# Reading the interface between a nanobody and ribosomal protein uL29

The starting design is a nanobody that lies against the N-terminus and neighbouring helices of its target, large ribosomal subunit protein uL29 from Candidatus Thorarchaeota. Every structure and binding effect here is computed, with nothing measured.

Target: MVRLTSKDIRKLTPAERQKNLDDLYDEMSRIRIESATGGGTQNPYRIRNVRRAIARILTIQHQEEPEASE

Starting nanobody: QVQLVESGGGLVQAGGSLRLSCAASESIFSLYNMGWFRQAPGPEREFVATIHLLVVLTYYRNSVKGRFTISRDNAKNTVYLQMNNMKPEDTAVYYCAAAENFDDEDPGKYIYWGQGTQVTVSS

A model of the two together, with the target as the first chain:
Amino acid sequence: MVRLTSKDIRKLTPAERQKNLDDLYDEMSRIRIESATGGGTQNPYRIRNVRRAIARILTIQHQEEPEASE
Amino acid sequence: QVQLVESGGGLVQAGGSLRLSCAASESIFSLYNMGWFRQAPGPEREFVATIHLLVVLTYYRNSVKGRFTISRDNAKNTVYLQMNNMKPEDTAVYYCAAAENFDDEDPGKYIYWGQGTQVTVSS
């Protein structure tokens, strides 16, 4: 099972991280709509991977935010 | 029967272009990073490129950077290798492969392999 590692995320620029995060949020929204309508076939491994990737990107964004000035 | 199937190999003139395809079962395509290796006459498979499953992130062997482009089509469960400005040294059997980690150049870290497709570049 694929994991999105901190090393992988650090290869992306901050702008690229945000773009990928937006795309992952869009994917989760689509999955949620499909589940609510009962029409779509859901891949539970894909859902888990997307959720975990969002969490990991958010963590790295927080860790690597520019330090606030004193 | 989880399968990776390459296609698109053949004979091309130096300076030409060729696009390889790798069709994967949904279980591989949805769970693993995908890459390409090649084997010229000799003992070792040589890393060519990888593409990440979850984010837009690619990684290339230096000698192909700028000439080859790896991409994926999630609707077709397919990974592509677009090879431009090909050189005789690109001649090899090209293999599609799948791994858990991104950017592994070690073929021993790859779990699933296709059967290979021959690419021959004539001068």
């Amino acid at each position: 099972m694929v994991r999105l590692t901190s090393k992988d995320i650090r290869k992306l620029t901050p702008a690229e991280r945000q773009k990928n995060l937006d795309d992952l949020y869009d994917e989760m929204s689509r999955i949620r709509i499909e589940s609510a309508t009962g029409g779509g076939t859901q891949n539970p491994y894909r859902i888990r991977n997307v959720r975990r990737a969002i969490a990991r990107i958010l963590t790295i964004q927080h860790q690597e935010e520019p330090e606030a000035s004193e | 029967q989880v399968q990776l199937v390459e296609s698109g190999g053949g004979l091309v003139q130096a300076g030409g272009s060729l696009r390889l395809s790798c069709a994967a079962s949904e279980s591989i395509f949805s769970l693993y990073n995908m890459g390409w290796f090649r084997q010229a006459p000799g003992p070792e498979r040589e890393f060519v490129a990888t593409i990440h499953l979850l984010v837009v992130l690619t990684y290339y062997r230096n000698s192909v950077k700028g000439r080859f482009t790896i991409s994926r089509d999630n609707a077709k469960n397919t990974v592509y290798l677009q090879m431009n400005n090909m050189k005789p040294e690109d001649t090899a059997v090209y293999y599609c492969a799948a791994a858990e980690n991104f950017d592994d150049e070690d073929p021993g870290k790859y779990i699933y392999w296709g059967q290979g497709t021959q690419v021959t570049v004539s001068s």

Residues are numbered sequentially along each chain, without an antibody numbering scheme. The nanobody's CDR1 loop meets target Val2, Asn43 and Tyr45. CDR2 spreads across target Leu4, Asp8, Leu12, Asn20 and Asn49, while CDR3 touches Met1, Asp8 and Lys11. All mutations are in the nanobody, and each mutant is built from and compared with the baseline, the best design so far.

## 1. Positions 31 and 57

What follows from changing leucine 31 to phenylalanine and leucine 57 to asparagine?

Result: A large predicted loss, with no reliable binding arrangement. In the baseline, Leu31 in CDR1 rests on target Tyr45, and Leu57 in CDR2 on target Asp8 and Lys11. Added bulk at the first site or lost nonpolar surface at the second could be responsible.

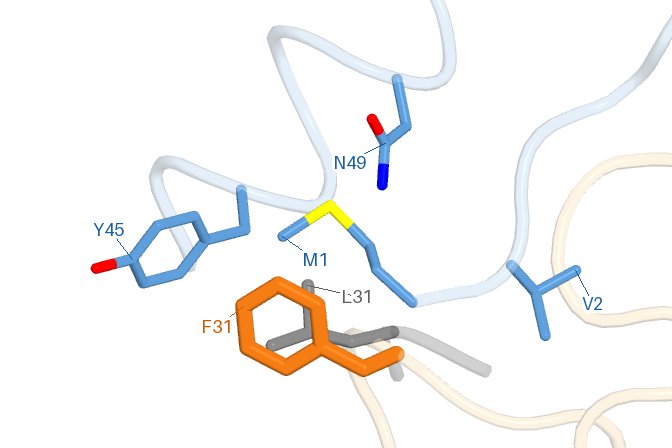
Leucine 31 to phenylalanine near target Val2 and Tyr45, with the old side chain gray, the new one orange and target residues blue. Only one of the repeated predictions is pictured each time, with dashes for its possible hydrogen bonds; the text goes by what most predictions agree on, which may be fewer bonds.

## 2. Position 31

How does leucine 31 to asparagine fare?

Result: The score is about level, so the baseline stands. Asn31 keeps the backbone hydrogen bond with target Val2, still touches Tyr45 and adds Met1. Nanobody Leu53 also gains a backbone hydrogen bond to target Arg46. Position 31 apparently does not need a hydrophobic side chain.

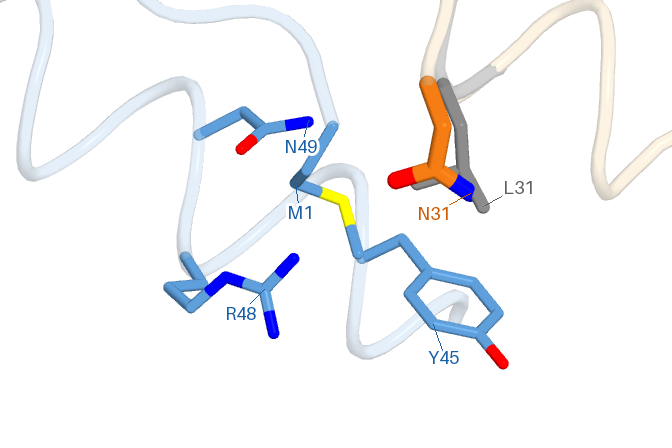
Leucine 31 to asparagine, beside target Met1 and Tyr45.

## 3. Positions 57 and 102

What about leucine 57 to glutamate with phenylalanine 102 to histidine?

Result: The modelled interaction gets much weaker, and its geometry becomes uncertain. Both original side chains, one in CDR2 and one in CDR3, lie against target Asp8. Glu57 could be repelled by that negative charge, though this pair alone cannot assign blame.

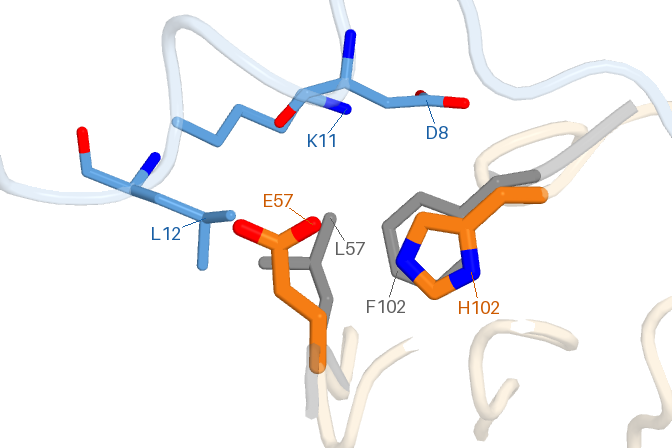
Leucine 57 to glutamate and phenylalanine 102 to histidine, overlaid on the baseline's pose with target Asp8, Lys11 and Leu12.

## 4. Position 102

What does phenylalanine 102 to histidine do alone?

Result: The predicted change is negligible. His102 only grazes target Asp8 and Lys11, and nanobody Leu31 loses contact with target Tyr45. Since histidine is tolerated, Glu57 becomes the likelier cause of the previous loss.

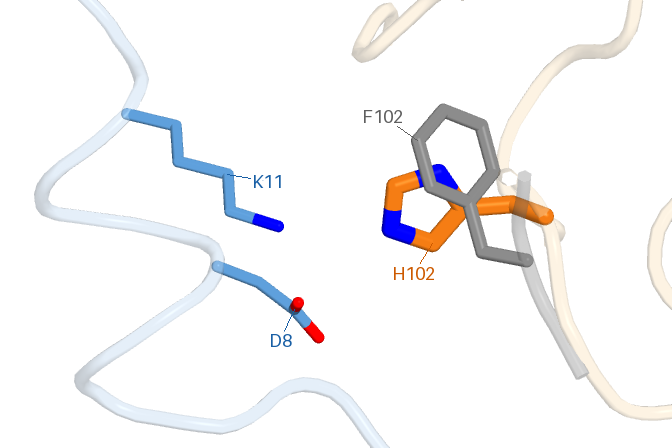
Phenylalanine 102 to histidine near target Asp8 and Lys11, with the old binder laid onto the new pose.

## 5. Position 55

How does valine 55 to histidine compare?

Result: This mutant is far inferior by the score and cannot be placed with confidence. Val55 in CDR2 nestles against target Leu4, Leu12 and Asn20. Histidine's polar ring probably suits this largely hydrophobic patch poorly.

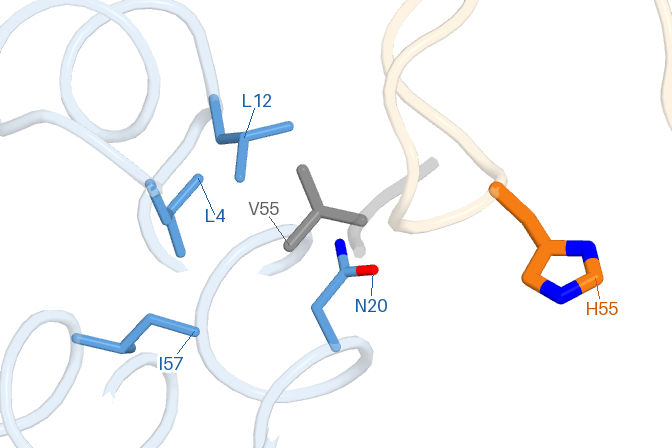
Valine 55 to histidine, overlaid on the baseline's pose with target Leu4, Leu12 and Asn20.

## 6. Positions 55 and 103

What happens with valine 55 to methionine plus aspartate 103 to glutamine?

Result: The predicted loss is large, and no dependable pose emerges. Methionine puts a longer, flexible chain at the hydrophobic patch, while glutamine removes the charge behind CDR3's salt bridge to target Lys11. Either could matter.

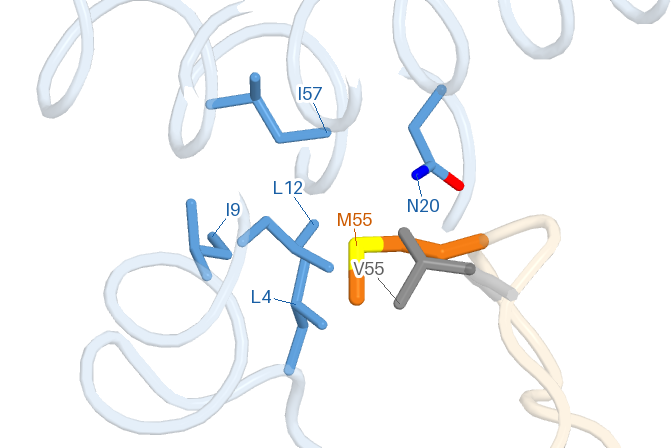
Valine 55 to methionine, among target Leu4, Ile9, Leu12 and Ile57.

## 7. Positions 55 and 56

What comes of valine 55 to phenylalanine and valine 56 to arginine?

Result: A predicted gain makes this mutant the baseline. Phe55 keeps target Leu4 and Asn20, gives up Leu12 and reaches Ile9, Ala53 and Ile57. Arg56 preserves the backbone hydrogen bond to target Asn20, leans on Lys19 despite their like charges, and forms a salt bridge with Asp23. Fuller hydrophobic packing and the new charge pair plausibly help, but their shares are unknown.

Elsewhere, nanobody Tyr32 engages target Met1, and nanobody Glu100 bonds backbone to backbone with target Arg3. Nanobody Asn33 loosens from target Val2, and nanobody His52 loses both its Leu4 contact and its hydrogen bond to Asp8.

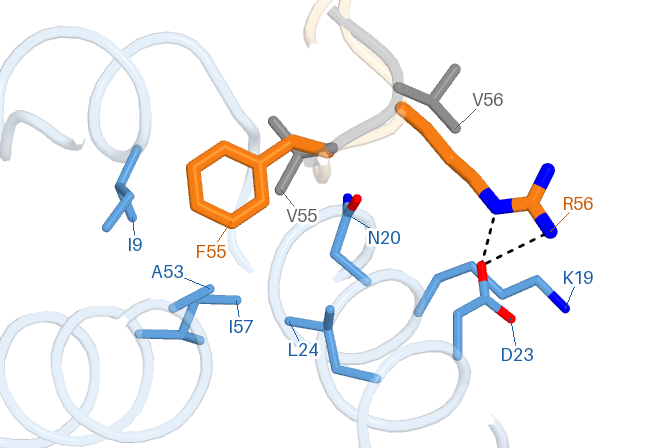
Valine 55 to phenylalanine and valine 56 to arginine, with target Ile9, Lys19, Asp23, Ala53 and Ile57.

## 8. Positions 33 and 101

What is the effect of asparagine 33 to aspartate with asparagine 101 to glutamine?

Result: The modelled interaction becomes far weaker, leaving no trustworthy pose. Asn33 in CDR1 and Asn101 in CDR3 only brush target Val2 and Arg3, respectively, so contacts do not explain the loss. These residues might support the loops' shapes.

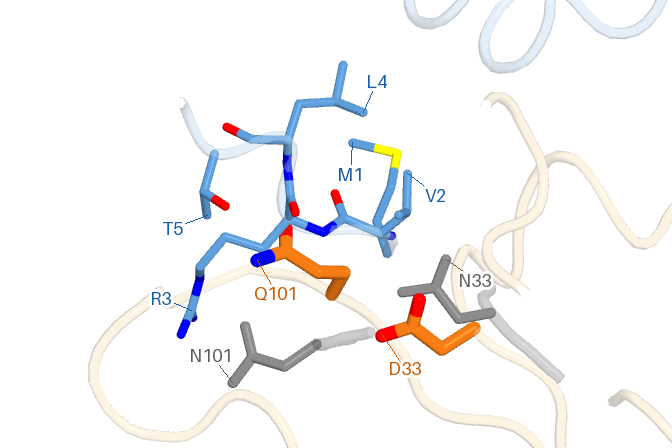
Asparagine 33 to aspartate and asparagine 101 to glutamine, overlaid on the baseline's pose with target Met1 through Thr5.

## 9. Position 57

Where does leucine 57 to methionine leave the design?

Result: It is inferior by the score. Met57 touches target Asp8 and Leu12, just as leucine does in this baseline. However, nanobody Arg56 stops packing against target Asn20, and nanobody Glu100 loses a salt bridge to target Arg3. Leucine's branched shape may seat the interface better.

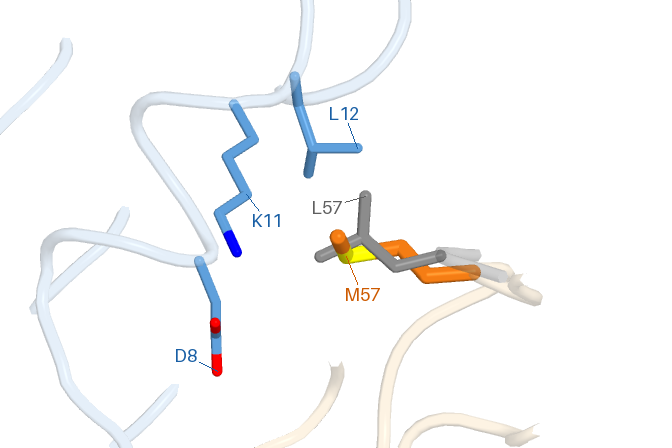
Leucine 57 to methionine, beside target Asp8, Lys11 and Leu12.

## 10. Positions 56 and 100

What follows from arginine 56 to lysine and glutamate 100 to glutamine?

Result: Predicted binding is essentially unchanged, and the baseline stays. Lys56 packs less but retains the salt bridge to target Asp23. Gln100 in CDR3 gives up the salt bridge to target Arg3 while keeping hydrogen bonds to the Met1 and Arg3 backbone. A negative charge at 100 therefore seems dispensable.

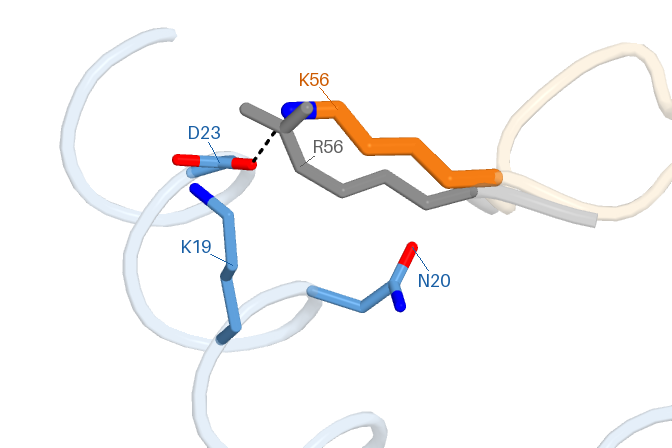
Arginine 56 to lysine, near target Lys19, Asn20 and Asp23.

## 11. Positions 32 and 101

How do tyrosine 32 to glycine and asparagine 101 to glycine fare together?

Result: The pair brings a large predicted loss and an unresolved placement. Glycine removes the Tyr32 ring that covers target Met1 and hydrogen-bonds to its backbone, while Asn101 has little target contact to lose. Two glycines may also make the loops too flexible.

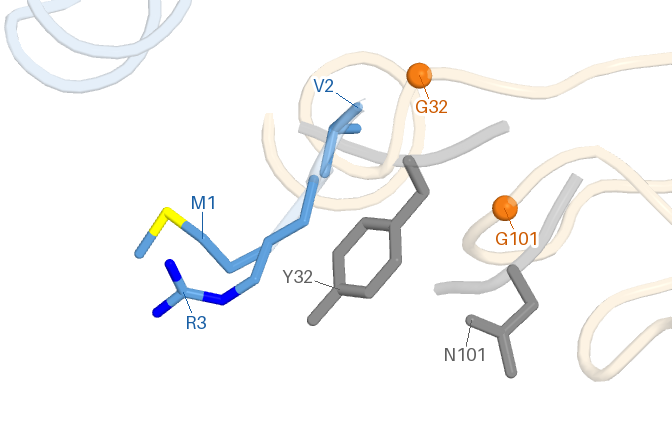
Tyrosine 32 to glycine and asparagine 101 to glycine, near target Met1, Val2 and Arg3.

## 12. Position 100

What does glutamate 100 to phenylalanine do?

Result: By the score the mutant is far inferior, and it has no convincing pose. Glu100 fits closely against target Met1 and Arg3. Since uncharged glutamine is tolerated, the bulky, nonpolar ring is a likelier problem than the missing charge.

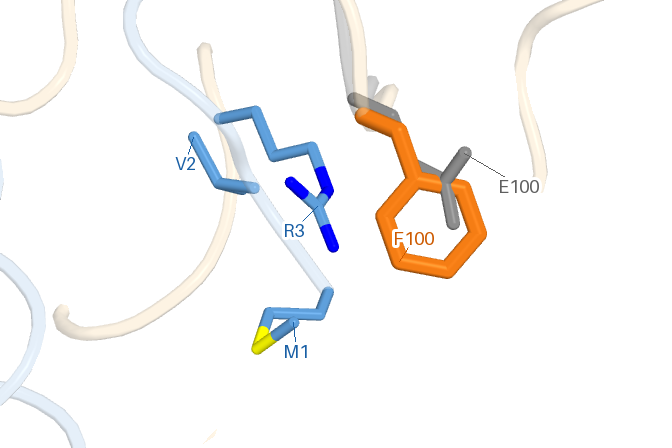
Glutamate 100 to phenylalanine, beside target Met1, Val2 and Arg3.

## 13. Position 53

How does leucine 53 to asparagine compare?

Result: The modelled interaction gets stronger, and Asn53 joins the baseline. This CDR2 residue still touches target Val2 and adds a hydrogen bond to Arg46. Nanobody Ser30 and Leu31 now engage that arginine too, and nanobody His52 recovers its hydrogen bond to target Asp8. The benefit may come from this wider settling of the loops.

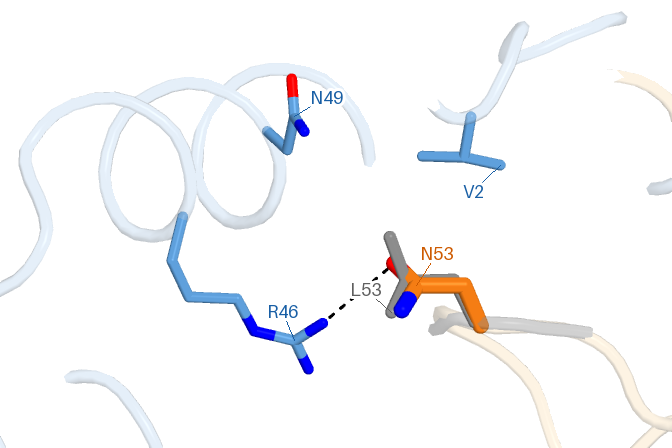
Leucine 53 to asparagine, with target Val2, Arg46 and Asn49.

## 14. Positions 30 and 102

What about serine 30 to valine with phenylalanine 102 to asparagine?

Result: A large loss is predicted, with the nanobody's position left in doubt. Ser30 in CDR1 hydrogen-bonds to target Asn43 and, through backbone, to Arg46, while Phe102 covers target Asp8. Valine's branching could disturb CDR1, or asparagine could offer too little surface in CDR3.

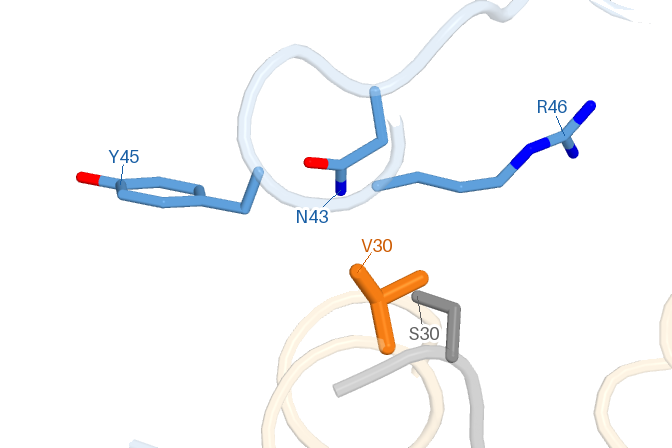
Serine 30 to valine, near target Asn43, Tyr45 and Arg46.

## 15. Positions 30 and 53

What comes of serine 30 to glutamine and asparagine 53 to valine?

Result: The mutant is superior by the score, and both mutations enter the baseline. Gln30 drops the hydrogen bond to target Asn43 but packs along Arg46, keeping its backbone bond there. Val53 touches target Val2 and makes its own backbone hydrogen bond to Arg46. Neither mutation can be credited alone, but position 53 evidently need not be polar. Being more compact than leucine may be what matters.

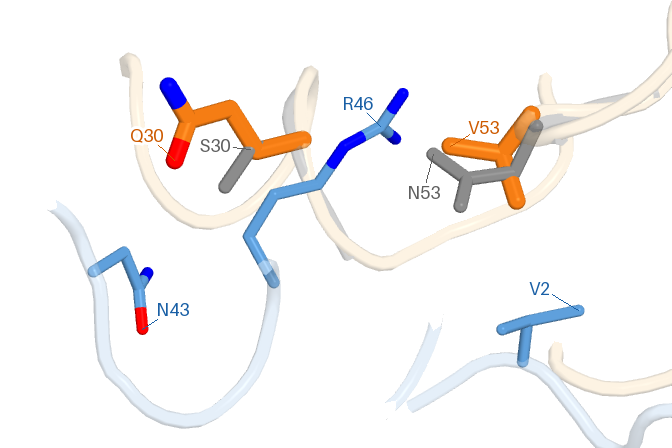
Serine 30 to glutamine and asparagine 53 to valine, with target Val2, Asn43 and Arg46.

## 16. Positions 55 and 100

What is the effect of phenylalanine 55 to leucine plus glutamate 100 to threonine?

Result: The modelled interaction holds roughly steady, so neither mutation is kept. Leu55 loses target Leu24, Ala53 and Ile57 but retains Leu4, Ile9 and Asn20 and adds Asp8. Thr100 preserves the contact with target Met1 and the backbone bond with Arg3. In this setting, position 55 seems not to require a ring.

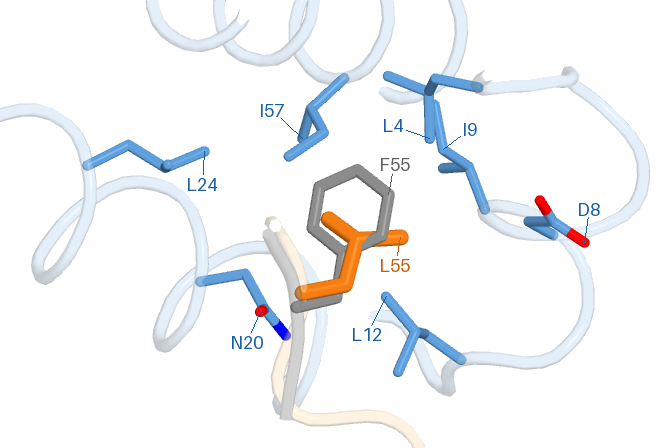
Phenylalanine 55 to leucine, among target Leu4, Ile9, Asn20, Leu24 and Ile57.

## 17. Positions 102 and 103

What happens with phenylalanine 102 to isoleucine and aspartate 103 to glutamine?

Result: The outcome is a predicted loss. Ile102 scarcely reaches target Asp8, and Gln103 trades salt bridges with target Lys7 and Lys11 for a hydrogen bond to Lys11. CDR2 also loses packing on target Asp8, Lys11 and Val50, though it gains some on Arg46. Because His102 is tolerated with similarly light contact, the lost charge is the likelier cause, though it is not tested alone.

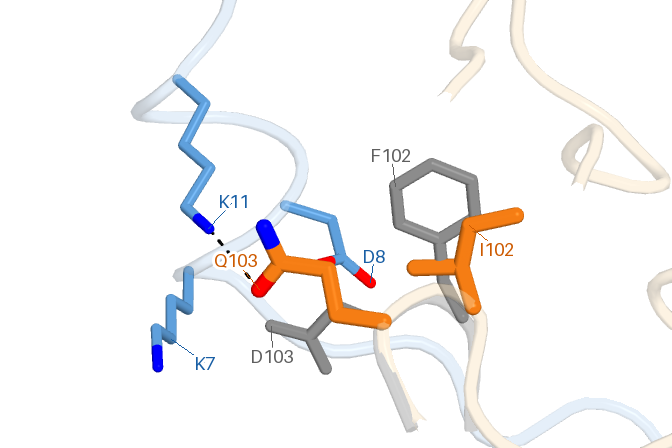
Phenylalanine 102 to isoleucine and aspartate 103 to glutamine, beside target Lys7, Asp8 and Lys11.

## 18. Position 32

How does tyrosine 32 to phenylalanine fare?

Result: The score shows a near tie, and Tyr32 stays. Phe32 still rests on target Met1 but cannot hydrogen-bond to its backbone, suggesting that the ring matters more than the hydroxyl.

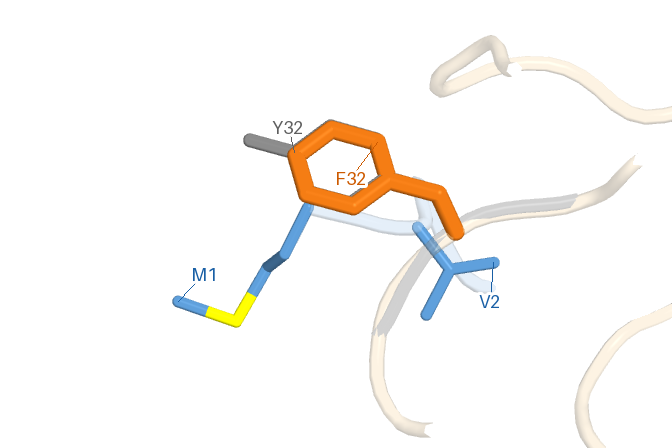
Tyrosine 32 to phenylalanine, next to target Met1 and Val2.

## The best design and what the target favors

Mutant 15 is the best overall, far superior to the start by the score and with a confidently predicted interface. It carries Gln30, Val53, Phe55 and Arg56.

Final nanobody: QVQLVESGGGLVQAGGSLRLSCAASESIFQLYNMGWFRQAPGPEREFVATIHVLFRLTYYRNSVKGRFTISRDNAKNTVYLQMNNMKPEDTAVYYCAAAENFDDEDPGKYIYWGQGTQVTVSS

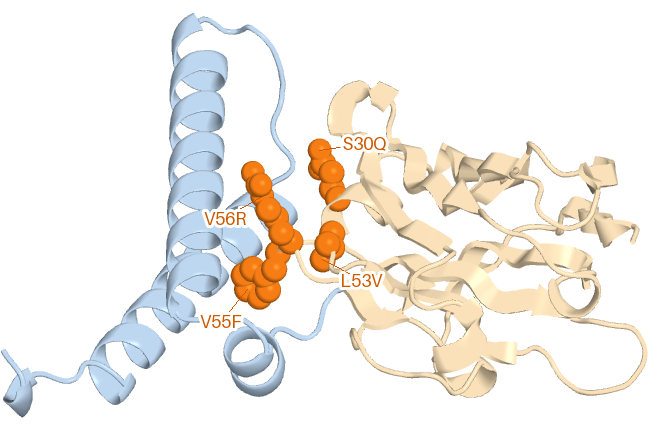
The final complex, with the target pale blue, the nanobody pale orange and side chains that differ from the start as orange spheres.

The predictions favor a CDR2 that fills the hydrophobic patch around target Leu4 and Ile9. Nanobody position 55 suits phenylalanine or leucine, 57 suits leucine, and a positive side chain at 56 pairs with target Asp23. Around target Arg46, they favor backbone hydrogen bonds, with a compact residue at nanobody 53 and glutamine at 30.

At the target's N-terminus, the preference is for backbone pairing through nanobody 31 and 100, an aromatic ring at 32, and a polar side chain at 100 that need not be charged. Nanobody Asp103 appears worth keeping opposite target Lys7 and Lys11.

The predictions argue against histidine at nanobody 55, methionine at 57 and phenylalanine at 100. With less certainty, since the evidence comes from paired mutations, they also discourage polar or acidic residues at 57, glycine at 32 and changes to the lightly contacting Asn33 and Asn101.